The target was photosystem II extrinsic protein V from Cyanophyceae.

Target sequence: LTEELRTFPINAQGDTAVLSLKEIKKGQQVFNAACAQCHALGVTRTNPDVNLSPEALALATPPRDNIAALVDYIKNPTTYDGFVEISELHPSLKSSDIFPKMRNISEDDLYNVAGYILLQPKVRGEQWG

Starting minibinder sequence: PSQEAIDRLKQAMEDRSDAFDKAFNANDMDDLSEEAFLKIDEIAAEGSYILFLMWSLIRRLEQ

The two are predicted to dock like this:
Amino acid sequence: LTEELRTFPINAQGDTAVLSLKEIKKGQQVFNAACAQCHALGVTRTNPDVNLSPEALALATPPRDNIAALVDYIKNPTTYDGFVEISELHPSLKSSDIFPKMRNISEDDLYNVAGYILLQPKVRGEQWG
Amino acid sequence: PSQEAIDRLKQAMEDRSDAFDKAFNANDMDDLSEEAFLKIDEIAAEGSYILFLMWSLIRRLEQ
């Protein structure tokens, strides 16, 4: 995993950051513990029409194709069009009573899992999502 | 099905989920080849699918 592959947009303004190999590995562990039940390999098992491909993330409202936007989504999940909060239906920091895997997720964990999600299409191509 | 049977299924799912997490959390944090990274996710995809099916069944039974 090269430094170039581990370089991601951190916001909508074009700023980037490099995640370390340790951050990527921690993101993998968090994703597989908290997200993979529905999102393994970038699909959405509960709604296959919306997935974690870079195209699907870019077309969300607001776009979710950067680290800050993905972190925000996990804190405040919404419908794909952005109009309705869905924390009672989707894992989030606000709904850890319903989704107990979220209880121990730190801000660093959110950063790391966001990087993991953005890495996957770079290494798996179309097999992600 | 009785509520007792539903509660047993919930417990079985939670036990399996905990075992799955422990297996992945025991991985070596310092050794990350691209091949190993990709393989771990393929294995996780298979394990997480079983948990998804159990979760889906429980939701259907509680409706």

Every structure and binding outcome here is a prediction from a modelled interface, not a measurement.

The first variant combined M13Y, L32F and Y49V. Binder M13 had no steady contact, L32 lay against target L21 and K25, and Y49 rested on target R45. The predicted result was a large gain in affinity, and this variant became the parent sequence. Y13 met target Q37 and hydrogen-bonded to it, F32 covered target L1 and L21, and V49 only grazed target R45. Binder D41 also gained a salt bridge to target R124. The new rings plausibly helped, one reaching a polar partner and the other a hydrophobic patch, although no edit was tested alone.

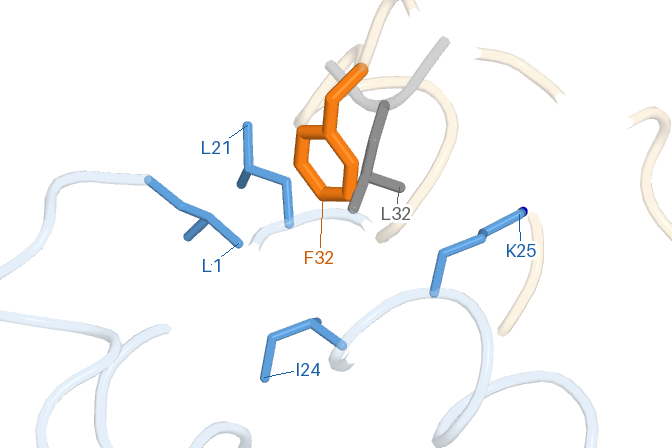
L32F near target L1, L21, I24 and K25, with the old side chain in gray, the new one in orange and target residues in blue. Dashes in these pictures mark polar contacts in a single prediction; the text goes by what most predictions agree on, which may be fewer bonds.

Y13K and F32V replaced those two rings, which had contacted target Q37 and the target leucines, respectively. Introducing the pair greatly decreased predicted affinity, and the parent sequence was kept. No reliable bound structure emerged. Valine was probably too short to reach the leucines, and a flexible lysine may have been a poor substitute for tyrosine's flat surface.

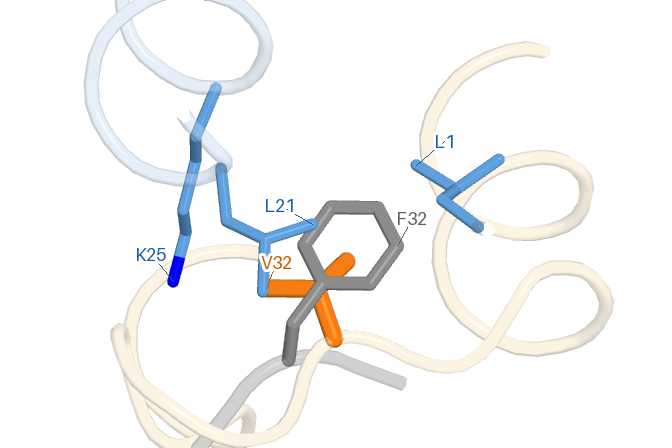
F32V beside target L1, L21 and K25.

The next variant carried F37T, A45W and S48D, all in the binder's second helix. F37 had nestled among target I24, K25, Q28, Y116 and L119, A45 had touched target L41, and S48 had hydrogen-bonded to target R45 and the backbone of target A36. This binder was expected to bind far less avidly than the parent sequence. Its placement was uncertain, but losing a well-surrounded ring and crowding an alanine site with tryptophan were both plausible causes.

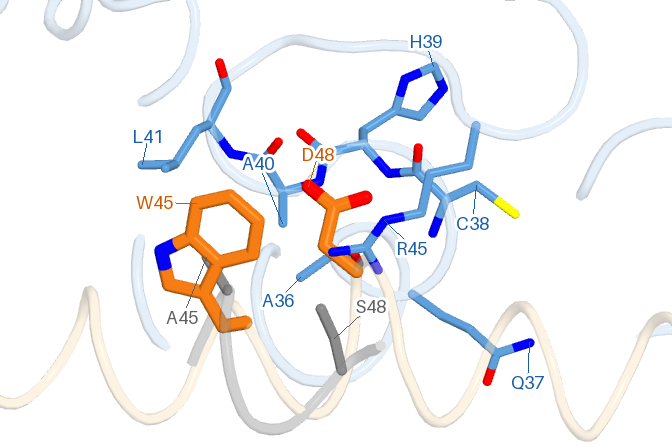
S48D and A45W laid onto the parent's pose, near target A36, Q37, L41 and R45.

D21L, F37G and L38V changed the same phenylalanine, an aspartate salt-bridged to target K101, and a leucine lying against target R124. The modelled outcome was a large loss in affinity, with no dependable structure of the complex. Leucine cannot form a salt bridge, and glycine offers no side chain while tending to loosen a helix, so several costs may have accumulated.

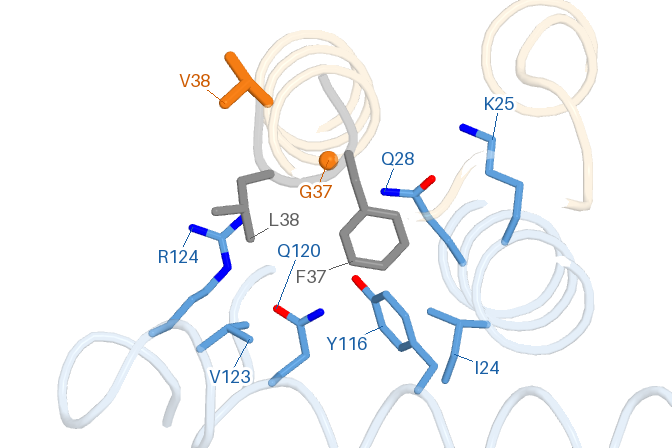
F37G and L38V laid onto the parent's pose, near target I24, Q28, Y116 and R124.

A26I and D28L, in the binder's loop, were paired with F37Y. A26 had only brushed target K25 and Q29, and D28 target K22, whereas F37 was well surrounded. These edits left predicted affinity about unchanged, so the parent sequence stayed. Neither new loop residue held a contact. Y37 kept most of the phenylalanine's neighbours and added a hydrogen bond to the backbone of target I24, suggesting that this site accepted either ring.

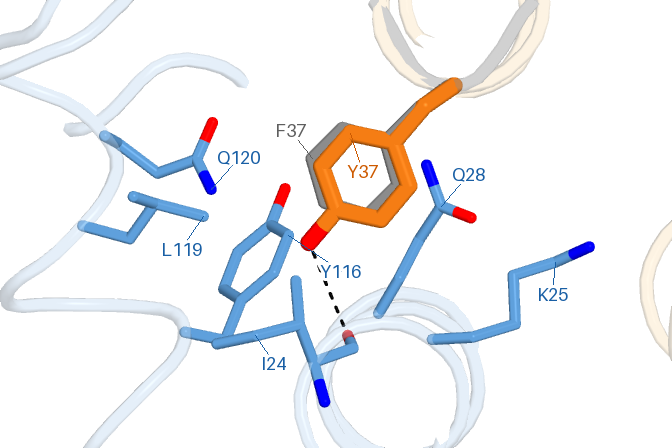
F37Y among target I24, Q28, Y116 and L119.

E34D, D41R and E42Y altered acidic residues along the second helix. E34 had hydrogen-bonded to the backbone of target L1, and D41 to target Q28, Y116 and Q120. Both D41 and E42 had formed salt bridges with target R124. The variant was predicted to bind far less avidly than the parent sequence and could not be placed with confidence. D41R was a likely contributor, since it put a long, positive side chain where a short acid had paired with an arginine.

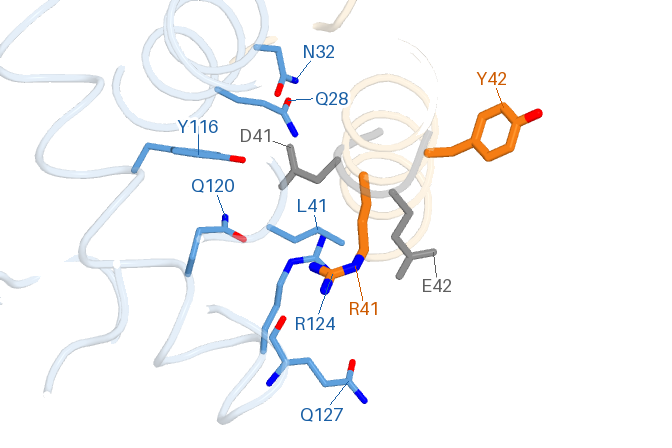
D41R and E42Y laid onto the parent's pose, near target Q28, Y116, Q120 and R124.

Another variant combined M29D, E42I and I50V. Of the old residues, only E42 had a steady partner, target R124. The prediction was a gain in affinity, and this became the parent sequence. I42 gave up the salt bridge and settled against target L41, while D29 and V50 made no lasting contact. Binder D41 exchanged its hydrogen bond to target Q120 for one to target N32. Hydrophobic contact may have been worth more than a second acid beside target R124, though the other edits could have contributed indirectly.

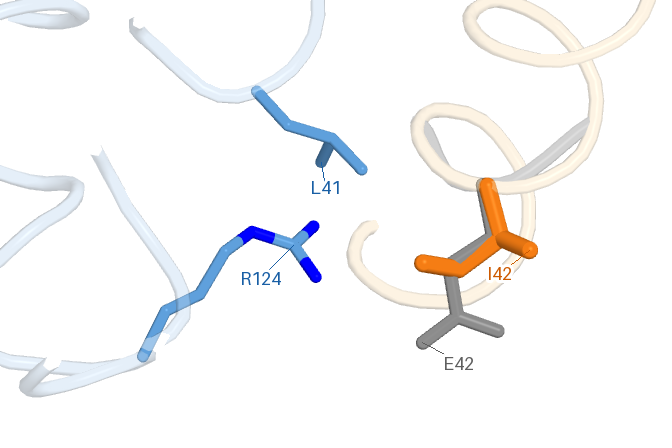
E42I with target L41 and R124.

A44P and F52Y came next. Binder A44 had lightly touched target N32, and F52 had lain across target Q37, C38, R45 and T46. Introducing both sharply decreased predicted affinity and left the binding geometry unresolved. Proline lacks the backbone hydrogen that helical bonding needs, so it may have distorted the second helix, but its effect was not separated from the tyrosine's.

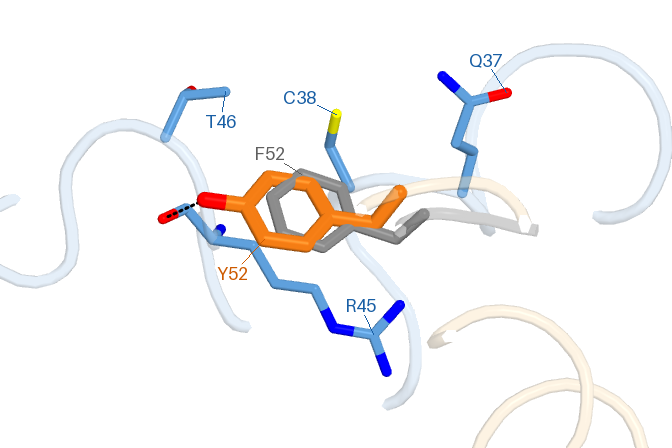
F52Y near target Q37, C38, R45 and T46.

E34G, V49D and W55T spanned the second helix. E34 had engaged target L1, V49 had skimmed target R45, and W55 had covered target Q37 and T46. This binder was expected to bind much less avidly than the parent sequence. With no trustworthy complex to inspect, the loss of tryptophan's broad surface and the added flexibility of glycine remained only possible explanations.

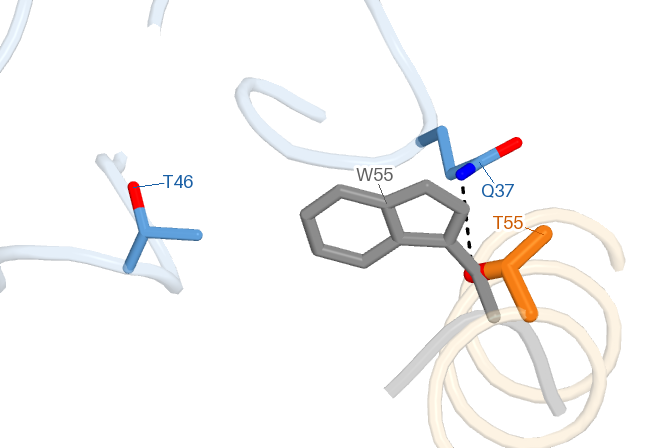
W55T beside target Q37 and T46.

F32V, E35D and V49Y changed the ring on target L1 and L21, a glutamate without a steady partner, and the valine near target R45. The computed outcome was a loss in affinity. Neither V32 nor D35 held a contact, and binder E34 lost its hydrogen bond to target L1. The restored Y49 again leaned on target R45, apparently without compensating. Both variants containing F32V had thus fared worse, consistent with a need for reach at this loop position.

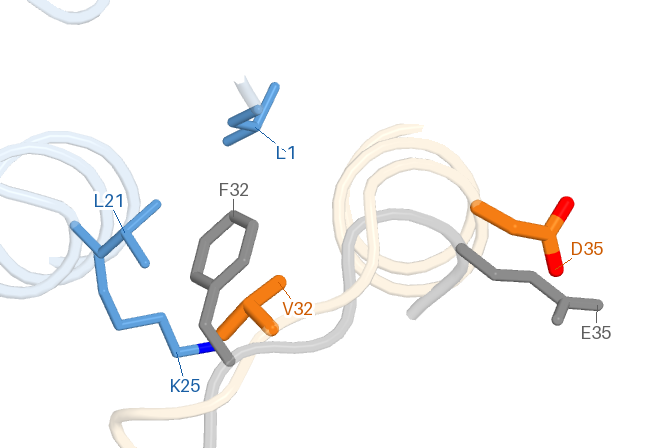
F32V and E35D with target L1, L21 and K25.

F37T, I40N and A45Y followed. F37 had contacted target I24, Q28, Y116 and L119, I40 had also touched target Q28, and A45 had sat against target L41. The edits greatly decreased predicted affinity, and no convincing bound arrangement was found. As in the earlier F37T variant, ring removal coincided with extra bulk at binder position 45, so lost packing could not be distinguished from crowding.

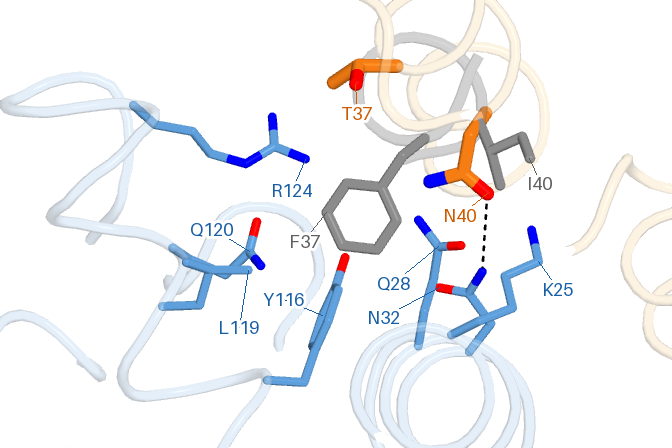
F37T and I40N near target Q28, N32, Y116 and L119.

E34K, I42V and F52Y altered the binder's contacts with target L1, target L41 and the patch around target C38, respectively. The variant was predicted to bind less avidly than the parent sequence. K34 touched target L1 and V123 but lacked the old hydrogen bond, and V42 lost target L41, only brushing target R124. Y52 gained a hydrogen bond to the backbone of target R45 but left target Q37. The lost contacts presumably outweighed the new ones.

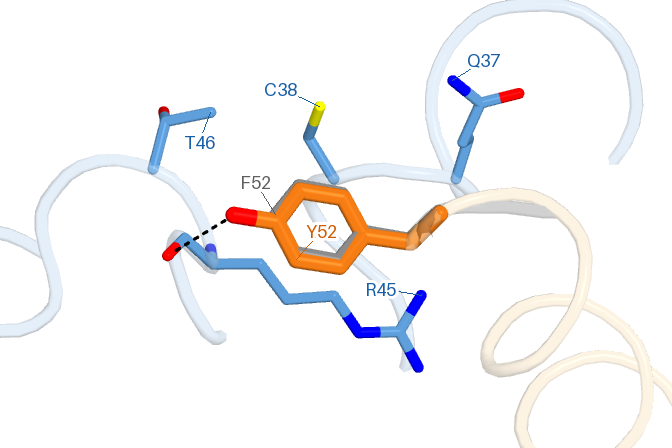
F52Y with target Q37, C38, R45 and T46.

F52Y was then combined with F37I and L38V. F52 and F37 had occupied the patches already described, and L38 had rested on target V123. The modelled result was a large loss in affinity. Y52 behaved as in the preceding variant, and V38 lay against target R124, but I37 touched only target L1, abandoning target I24, Q28, Y116 and L119. This suggested that hydrophobicity alone was insufficient at binder position 37, and that a ring's size and shape mattered.

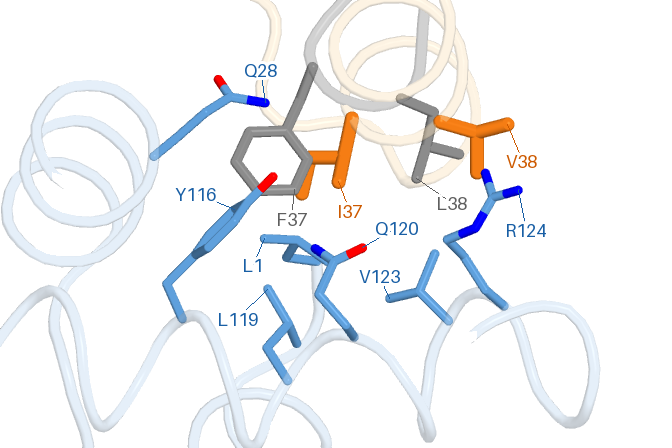
F37I and L38V near target L1, Y116, L119, V123 and R124.

V49Y and F52D changed two neighbours of target R45, which V49 had grazed and F52 had covered along with target Q37, C38 and T46. Introducing them steeply decreased predicted affinity, leaving no reliable pose. Although aspartate can pair with arginine, it probably could not replace the ring's broad contact, and burying its charge would be costly.

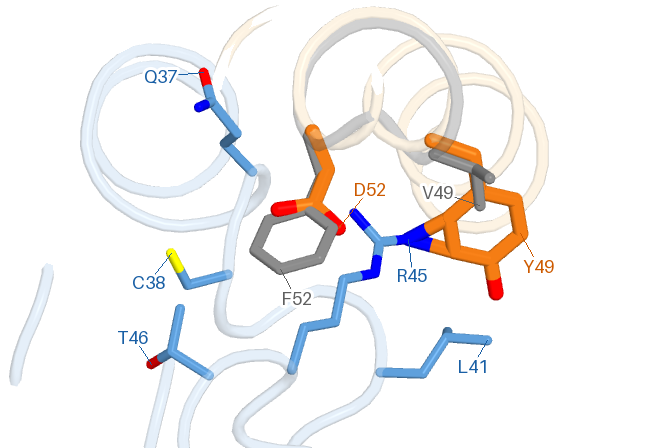
F52D and V49Y near target Q37, C38, R45 and T46.

N25F, L38E and S48T were tried together. N25 had skimmed target Q29, L38 had touched target V123, and S48 had hydrogen-bonded to target A36 and R45. This binder was expected to bind far less avidly than the parent sequence. Its position was too uncertain for contacts to explain why, though placing a charge beside the hydrophobic target V123 was one possibility.

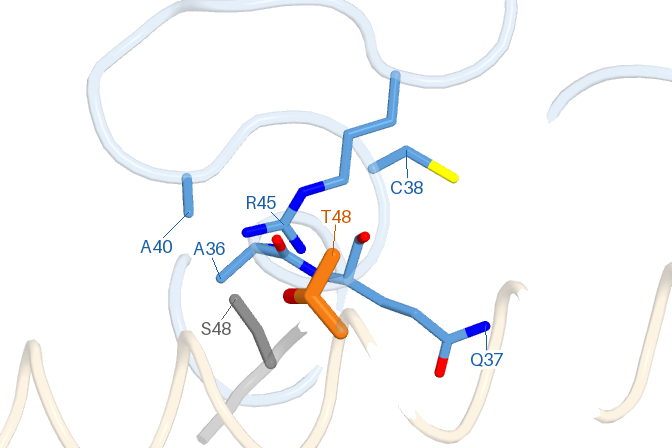
S48T laid onto the parent's pose, near target A36, Q37 and R45.

D21Y, D41W and I42Y introduced aromatic side chains into both helices. D21 had paired with target K101, D41 had bonded to target Q28, N32, Y116 and R124, and I42 had met target L41. The prediction was a large loss in affinity, without a credible bound structure. Removing both acids ruled out their salt bridges, and tryptophan probably fitted poorly among the polar groups that had surrounded D41.

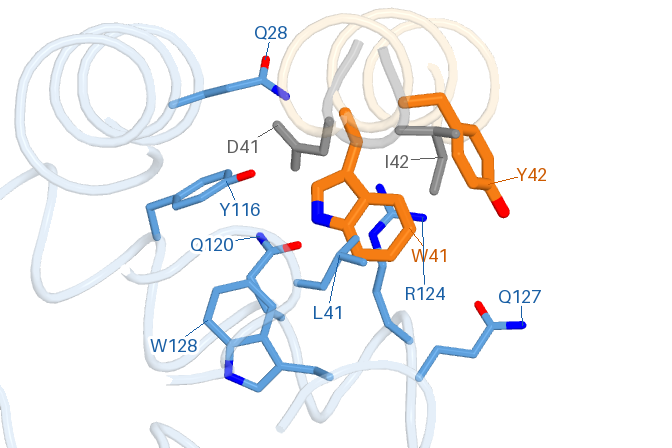
D41W and I42Y near target Q28, L41, Y116 and R124.

A44Y and S48T changed the alanine that had lightly touched target N32 and the serine bonded to target A36 and R45. Introducing them increased predicted affinity, and both were carried forward. Y44 lay against target N32, while T48 kept serine's hydrogen bonds and added close contact with target A36 and Q37. Elsewhere, binder D18 gained a salt bridge to target K101, and binder N25 a hydrogen bond to the backbone of target Q29, while L38 lost target V123. Both edits plausibly filled spare space while preserving polar bonds. The earlier loss involving S48T therefore more likely came from its companion edits.

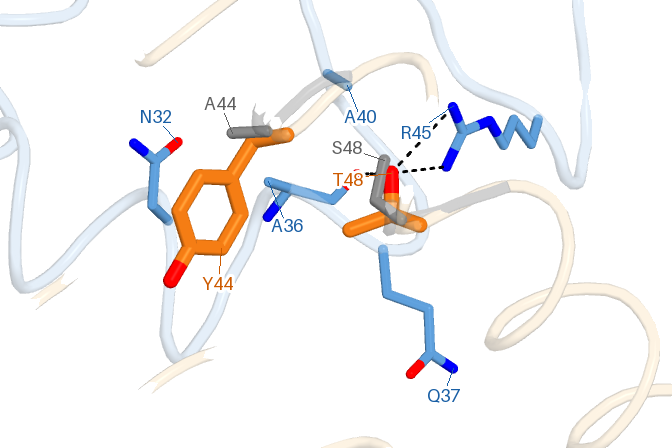
S48T and A44Y near target N32, A36, Q37 and R45.

This variant was the best overall and was predicted to bind far better than the starting design. It carried M13Y, M29D, L32F, E42I, A44Y, S48T, Y49V and I50V.

Final sequence: PSQEAIDRLKQAYEDRSDAFDKAFNANDDDDFSEEAFLKIDIIYAEGTVVLFLMWSLIRRLEQ

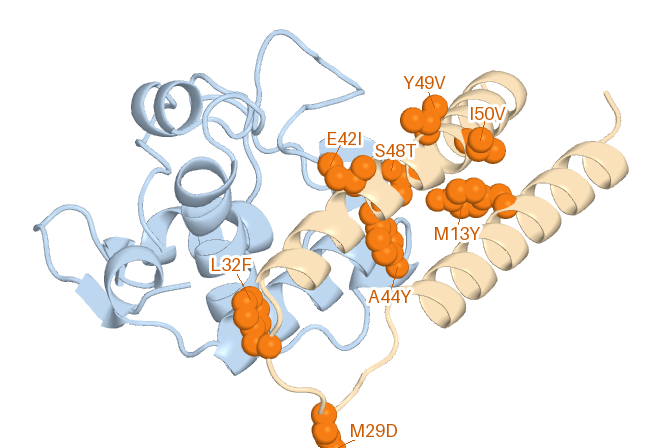
The whole final complex, with the target in pale blue, the binder in pale orange and side chains that differ from the start as orange spheres.

Against this target, the predictions favored an interface carried mainly by the binder's second helix. They favored phenylalanine or tyrosine at position 37 against target I24, Q28, Y116 and L119, and aspartate at 41 among target Q28, N32, Y116 and R124. Around these, the preferred binder had leucine at 38, isoleucine at 42 and a small alanine at 45, the latter two against target L41. Tyrosine at 44 met target N32, a small hydroxyl side chain at 48 bonded to target A36 and R45, and F52 and W55 covered the patch around target T46. Support came from binder Y13 on target Q37, F32 and E34 at target L1, and acids at 18 and 21 facing target K101.

Because the edits came in groups, the things to avoid remained inferences. The predictions disfavored variants that removed the rings at binder positions 13, 32, 37, 52 or 55, replaced the acids at 21 or 41, put bulk at 45, placed a charge at 38, or introduced proline into the second helix. Even the modest change to tyrosine at 52 appeared only in variants predicted to bind more weakly.